Biochemist: How does a binder grip a surface where greasy side chains lie among charged ones, covering the first without stranding the second? The target is a nuclease-related domain-containing protein from Mammaliicoccus.

Target sequence: MNNNTEALYLKSLESRYDNDYETRNKLMRLEGELIVNKTLENINYVVYAHNLEFTVDKKFQVDFLIVHNNQISILEVKHYYGDFHFFNSYMQSSSNNTYPLPFMQLSIAKNNLQKLCNEININLPIQEYLIFSNPTFMAQSTIPNKSQVLLRSEFYKFSKLFQSFQVAKDKAILNQILQKQKRFSQQFKSIKKN

Starting minibinder: MSEAEVLRRMSEERALDVAAEILRTRVELARKLGSLLPLIHFVRLLRRAGRDPEKVFRKAFSPEDFERAVGMSYEEFVRAVSR

The two are predicted to dock like this:
């Protein structure tokens, strides 16, 4: 969907793209989210929403929330490019920039979502995943907590991981969760485009 | 360190495959945003990386599919960006 607000935003991006680190980072996030969304859209019978914000004790955000076969998965998407070396609590690019590994952040989001679900009597397991969506991203060392990590080269696994065999039930669960959202949501996509 | 340097250091075969995938994503992003900026940026990135944009475009799209998606031929687009 495109409107005057989007057009003004895009013109701002065009004038600042090569000269503004913040604008480049926003485009990188959009690109990563697009790749993950396109991957999910291509799965037969998937139940999900993206770009969610909730408030339990304080605001927390979820990039993608998937309900599948009485379980919940939440995805955090990172679109870093190039080669990275992994350490216990951080990762380092080939240019020596350091980035925290967001497993603590993911655990906090999982715990907050669990509280929210408990308040509405949804007692389902929640699994968190860290997604590296950039096709140029390469791990140069062992990734800690690899069972919670999916690289772009592993996106072929999404179908078996997230396909719903009980779409109506999983949709009902998702809709209950989305009712706790305080702002507009992606729930206008109640019918999957295939 | 830069995106261009990452692509420059790859073998030609890997760079072509990866760049074609990125181009397909950038075309879809451009369509959703209503702007050619993601494509323009990517063509400039490929040139900085010493990669041939035409080879990448041909790997990613048939000429018909590119024209349908972007609204102009590949040759017209490359000329417009090169100015």
């Amino acid at each position: 969907m495109n409107n005057n607000t989007e057009a003004l935003y895009l013109k701002s991006l065009e004038s600042r793209y090569d000269n503004d680190y913040e604008t480049r980072n926003k485009l990188m996030r959009l690109e990563g989210e697009l790749i993950v969304n396109k991957t999910l859209e291509n799965i037969n019978y998937v139940v999900y929403a993206h770009n969610l914000e909730f408030t339990v004790d304080k605001k927390f955000q979820v990039d993608f929330l998937i309900v599948h076969n009485n379980q919940i998965s939440i995805l955090e998407v990172k679109h870093y490019y190039g080669d990275f070396h992994f350490f216990n609590s951080y990762m380092q690019s080939s240019s020596n920039n350091t980035y925290p590994l967001p497993f603590m952040q993911l655990s906090i989001a999982k715990n907050n979502l669990q509280k929210l679900c408990n308040e509405i009597n949804i007692n389902l397991p929640i699994q968190e995943y860290l997604i590296f969506s950039n096709p140029t991203f390469m791990a140069q060392s062992t990734i800690p907590n690899k069972s919670q990590v999916l690289l772009r080269s592993e996106f072929y696994k999404f179908s078996k991981l997230f396909q719903s065999f009980q779409v109506a039930k999983d949709k009902a669960i998702l809709n209950q969760i989305l009712q706790k959202q305080k702002r507009f949501s992606q729930q206008f996509k109640s019918i999957k485009k295939n | 360190m830069s995106e261009a340097e990452v692509l420059r250091r790859m073998s030609e075969e890997r760079a072509l495959d990866v760049a074609a995938e990125i181009l397909r994503t950038r075309v879809e992003l451009a369509r959703k945003l209503g702007s050619l900026l993601p494509l323009i940026h990517f063509v400039r990135l490929l040139r900085r990386a010493g990669r041939d944009p035409e080879k990448v475009f041909r790997k990613a799209f048939s000429p018909e599919d590119f024209e349908r998606a972007v609204g102009m031929s590949y040759e017209e687009f490359v000329r417009a960006v090169s100015r």

Structural biologist: Every structure and outcome here is computed; none is measured. Initially, the binder's first helix meets target loops at Tyr81 and Thr136, its second crosses target Glu31, Leu34 and Pro135, and its third reaches target Tyr17. Each trial changes the best binder so far, the baseline.

Biochemist: Does Glu21→Asn with Glu28→Asp and Gly34→Glu enhance affinity?

Structural biologist: No, predicted affinity is greatly diminished. In helix 2, the shorter, neutral Asn21 loses a salt bridge to target Arg152 and most contact with Pro135. Asp28 trades packing on target Leu34 for a salt bridge to Lys38, while binder loop position 34 stays unengaged. Losing Glu21 is a plausible cause, but it isn't isolated.

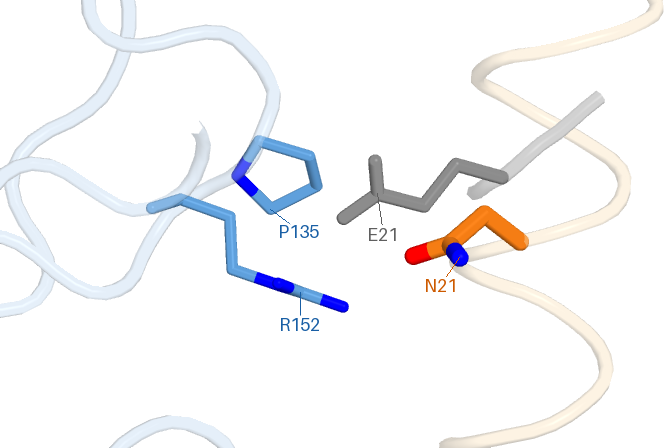
Glu21→Asn, with the old side chain gray, the new one orange, and target Pro135 and Arg152 blue. Here and below, any dashes link polar atoms that lie close in one sampled model; a bond that most other predictions lack is treated as absent in the text.

Biochemist: Are Val6→His, Val18→Arg and Glu21→Ile likely to make the binder stickier?

Structural biologist: No, it is predicted to be far less sticky. Val6 normally rests against target Gly82 and Thr136, and Val18 and Glu21 against target Pro135. Larger polar groups may fit poorly where the valines sit, and isoleucine cannot form a salt bridge, but no reliable bound arrangement emerges to check this.

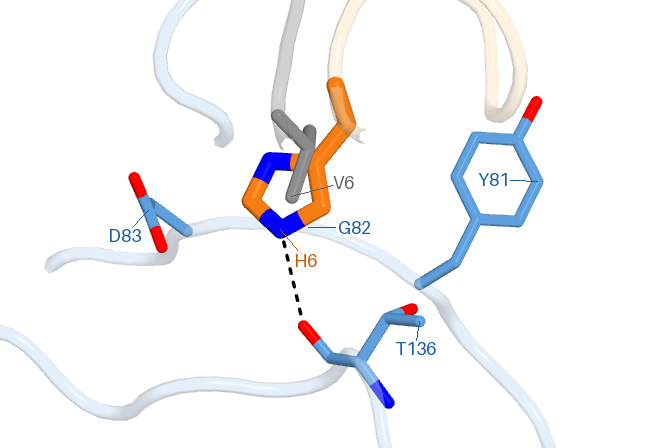
Val6→His with target Tyr81, Gly82, Asp83 and Thr136.

Biochemist: Would I regret ordering Met1→Thr, Thr25→Phe and Leu37→Ile?

Structural biologist: Probably; predicted binding gets worse. The binder's loosely engaged first residue gains hydrogen bonds to target Ser94 and Ser95. Phe25 exchanges target Glu31 for Lys38, and Ile37 leaves target Leu13, Glu14 and Tyr17 for Tyr9. The binder shifts, perhaps to accommodate the new shapes.

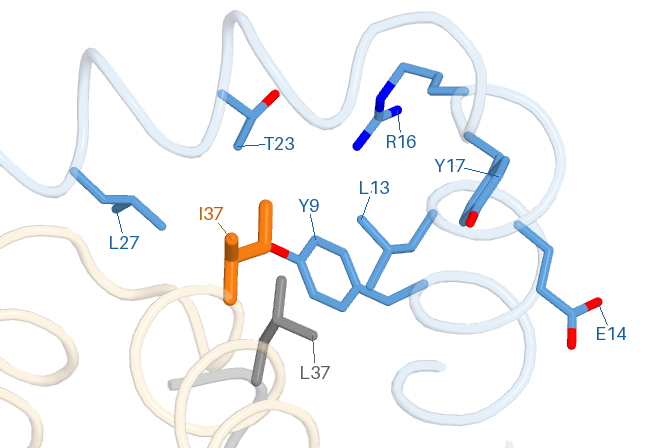
Leu37→Ile with target residues including Tyr9, Leu13, Glu14 and Tyr17.

Biochemist: Can Leu37→Ser with His41→Tyr be regarded as beneficial?

Structural biologist: No, the pair is inconsequential for modelled binding. In helix 3, Ser37 gives up leucine's contacts. Tyr41 loses histidine's hydrogen bond to target Tyr17, but still lies against it and adds target Leu27. Gains may offset losses. The starting design remains the baseline.

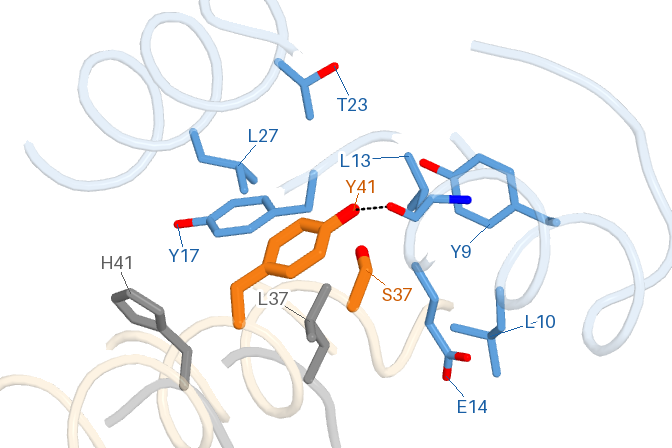
Leu37→Ser and His41→Tyr with target residues including Leu13, Tyr17 and Leu27.

Biochemist: Does Leu23→Ala with His41→Leu improve affinity over the baseline?

Structural biologist: Yes, predicted affinity is enhanced, and both changes carry forward. Binder position 23 has no lasting target contact either way. Leu41 gives up histidine's hold on target Tyr17 and only grazes Glu14, Asp18 and Leu27. These contacts don't explain the gain.

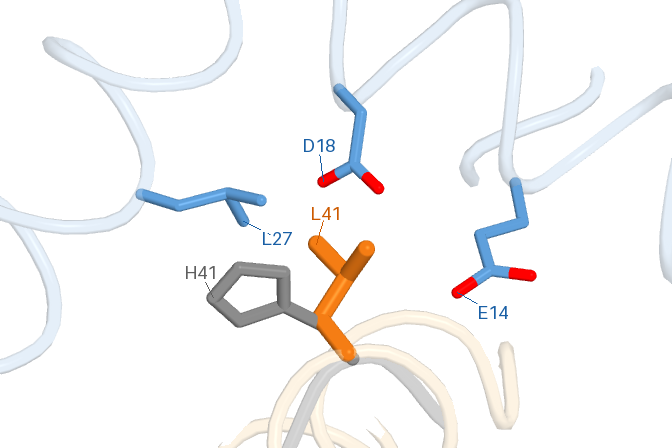
His41→Leu with target Glu14, Asp18 and Leu27, the old binder overlaid on the new pose.

Biochemist: Should Glu3→Leu, Leu37→Asp and Leu41→His make it stickier?

Structural biologist: No, much less sticky, by prediction. Leu3 keeps target Tyr81 and adds Thr136, but Asp37 loses target Leu13 and Tyr17, and the restored His41 makes only glancing contacts. The binder moves, and its Arg26 stops packing against target Glu31. A carboxylate may suit leucine's partly greasy site poorly.

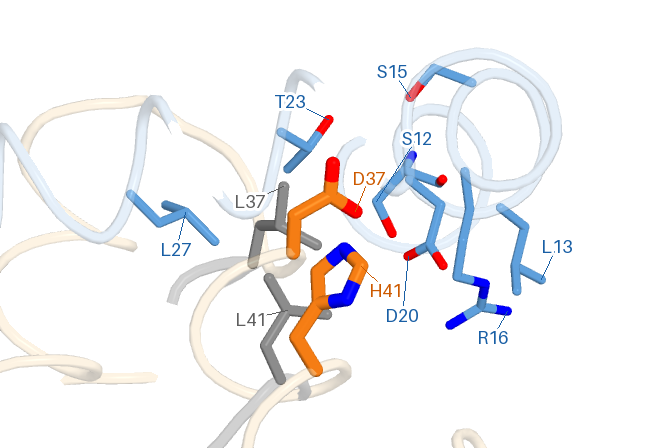
Leu37→Asp and Leu41→His with target residues including Ser12, Leu13, Thr23 and Leu27.

Biochemist: Are Glu21→Tyr, Glu28→Ser and Ile40→Met changes I'd regret?

Structural biologist: Probably; computed binding gets much worse. Tyr21 adds packing against target Ile35 and Arg152, but replaces the salt bridge with a hydrogen bond. Ser28 hydrogen-bonds to target Lys38, while both it and binder Lys32 lose target Leu34. Binder position 40 stays marginal. Neutral hydrogen bonds may not repay those losses.

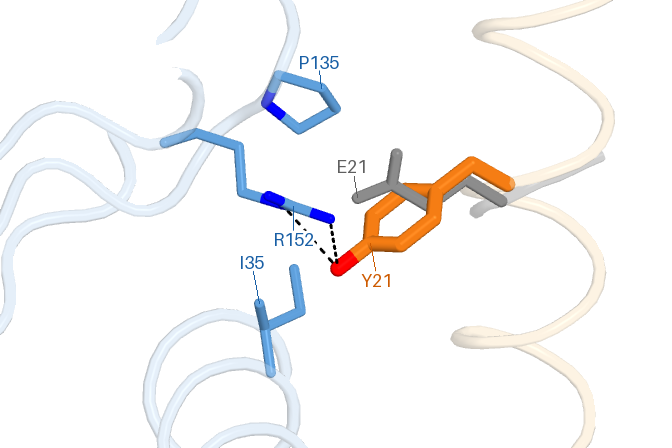
Glu21→Tyr with target Ile35, Pro135 and Arg152.

Biochemist: Is Leu7→Ala alone beneficial for engaging the target?

Structural biologist: No, it is predicted to be strongly detrimental. Leu7 only brushes target Thr136, and alanine makes no stable contact. Yet the binder shifts, breaking contacts from its Met1, Glu3 and Val6 to target Ser95, Tyr81 and Gly82, respectively. I infer that leucine's bulk helps position helix 1.

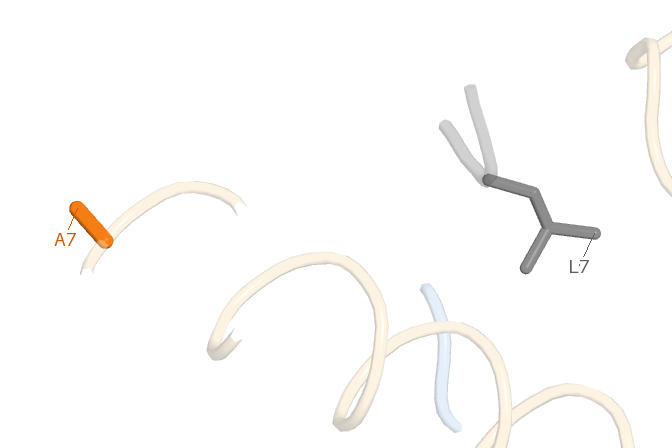
Leu7→Ala, with the old binder overlaid on the new pose.

Biochemist: Do Val6→Leu, Glu28→Gln and Arg44→Leu enhance affinity?

Structural biologist: No, expected affinity is diminished. Leu6 keeps target Gly82 and Thr136 but loses Tyr81. Gln28 moves from target Leu34 to Lys38. Leu44 still touches target Glu14 but cannot pair with its charge. The binder resettles, and a new salt bridge from its Arg48 to target Asp18 apparently fails to compensate.

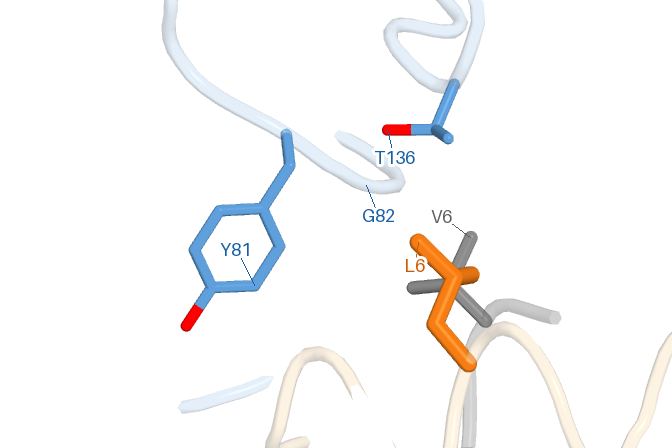
Val6→Leu with target Tyr81, Gly82 and Thr136.

Biochemist: Is Arg8→Lys likely to make it stickier?

Structural biologist: No, predicted binding is about unchanged. This helix 1 position keeps its positive charge, and neither side chain engages the target steadily. The baseline stands.

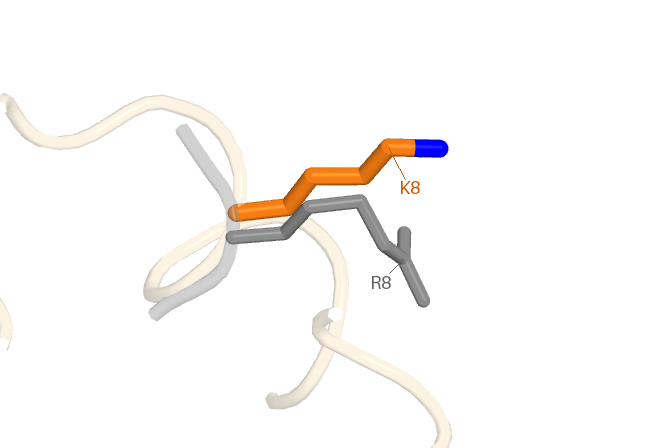
Arg8→Lys on the binder.

Biochemist: Would I regret ordering Glu3→Leu, Glu28→Tyr and Leu37→Lys?

Structural biologist: Probably; modelled binding is far worse. Leu3 again adds target Thr136, and Tyr28 keeps target Leu34, though binder Lys32 loses it. Lys37 leaves target Leu13, keeps Tyr17, and gains Thr23 and a salt bridge to Asp18. Stripping water from lysine could be costly, but the contacts give no clear explanation.

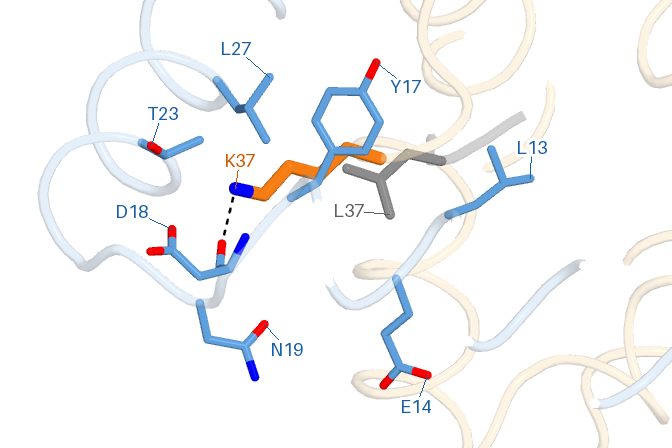
Leu37→Lys with target residues including Leu13, Tyr17, Asp18 and Thr23.

Biochemist: Can Glu54→Leu be counted as beneficial?

Structural biologist: Yes, it benefits predicted binding and joins the baseline. Neither residue at this helix 4 position holds onto the target, so any effect is presumably indirect, perhaps through the binder's own packing.

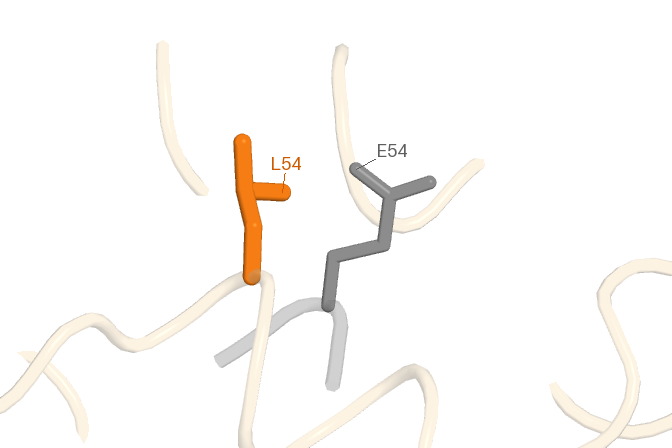
Glu54→Leu on the binder.

Biochemist: Does Leu41→Met with Phe77→Trp show enhanced affinity?

Structural biologist: No, computed affinity is diminished. Where Leu41 skims target Tyr17 and Leu27, Met41 settles against target Arg24 and Leu27. Position 77, in helix 6, stays unengaged. The added contact doesn't explain the decline; the larger tryptophan might disturb the fold.

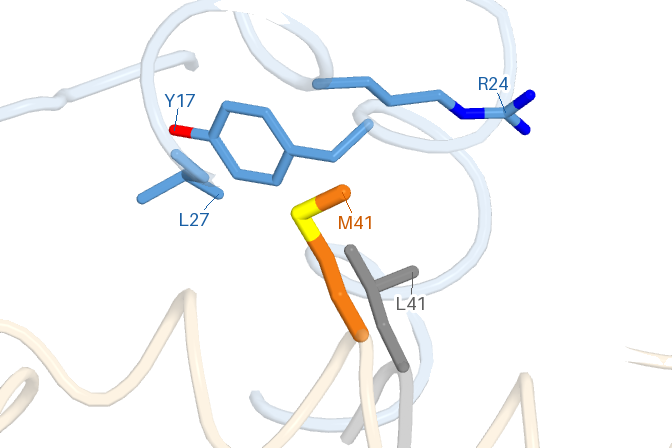
Leu41→Met with target Tyr17, Arg24 and Leu27.

Biochemist: Would Asp17→Glu make the binder stickier?

Structural biologist: No, it is expected to bind about the same. This lengthens an acidic side chain in helix 2 that has no regular target partner before or after. It isn't kept.

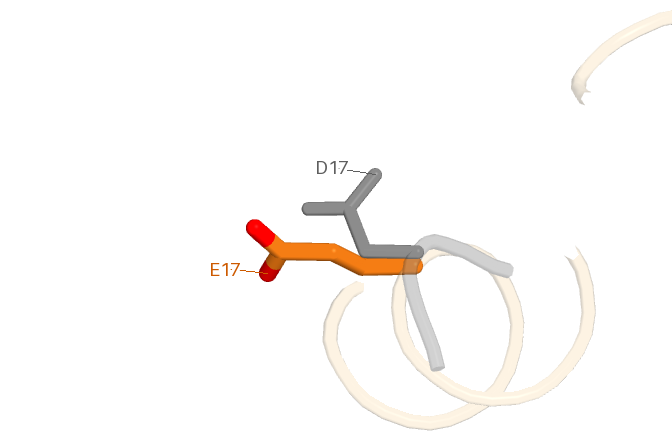
Asp17→Glu on the binder.

Biochemist: Would I regret Ala30→Ser, Leu45→Asp and Ala80→Arg?

Structural biologist: No, predicted binding improves, and all three carry forward. In helix 3, Asp45 forms a salt bridge with target Arg24, where leucine has no partner. Binder position 30 stays unengaged, and position 80 goes from grazing target Ala7 to grazing Glu6 and Leu10. Binder Glu3 gains a hydrogen bond to target Asn134, though it also nears the like-charged Glu31. The new charge pair is an attractive explanation, but this trial doesn't isolate it.

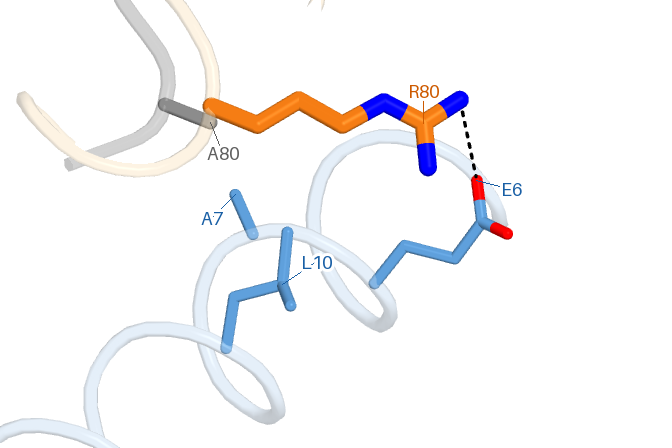
Ala80→Arg with target Glu6, Ala7 and Leu10.

Biochemist: Is Thr25→Val with Lys32→Glu beneficial?

Structural biologist: No, it is inconsequential in the predictions, and isn't kept. Valine resembles threonine in shape and preserves contact with target Glu31 and Ile35, suggesting the hydroxyl is dispensable. Glu32 retains only a trace of lysine's contact with target Leu34.

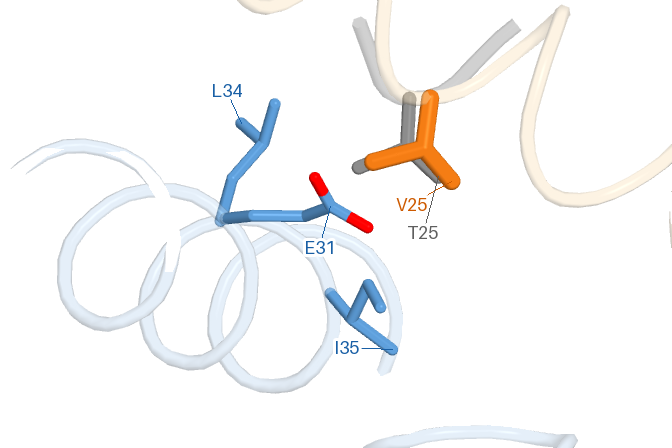
Thr25→Val with target Glu31, Leu34 and Ile35.

Biochemist: Which design comes out best?

Structural biologist: The one carrying Leu23→Ala, Ala30→Ser, His41→Leu, Leu45→Asp, Glu54→Leu and Ala80→Arg. It is predicted to bind far better than the start, with a confidently modelled interface.

Final sequence: MSEAEVLRRMSEERALDVAAEIARTRVELSRKLGSLLPLILFVRDLRRAGRDPLKVFRKAFSPEDFERAVGMSYEEFVRRVSR

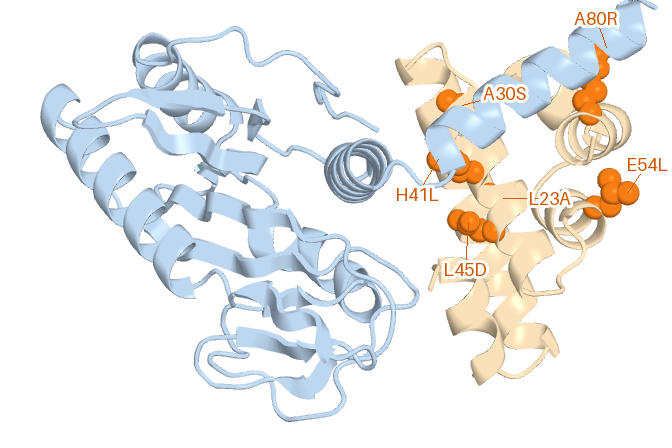
The final complex, with the target pale blue, the binder pale orange, and side chains that differ from the start as orange spheres.

Biochemist: So what does this target want from a binder?

Structural biologist: The predictions favor nonpolar packing bordered by matched charges. In helix 2, Val18 and Ile22 cover target Pro135, while Thr25, Leu29 and Leu33 cover the target helix from Leu30 to Ile35. Binder Glu21, Arg26 and Glu28 pair with target Arg152, Glu31 and Lys38, respectively. Helix 1 offers compact Val6 to target Gly82 and Thr136, apparently supported by bulky Leu7. Helix 3 lays Leu37 against target Tyr17 and Leu27, presents Arg44 and Arg48 to the target's acidic Glu14 and Asp18 patch, and pairs Asp45 with target Arg24.

They argue against trimming binder Leu7. Less certainly, because the changes come in groups, they disfavor replacing Glu21 or Glu28, enlarging Val6 or Thr25, and putting a charge at position 37. They also favor attention to positions outside the interface, such as Leu54, since extra target contacts alone don't guarantee better predicted binding.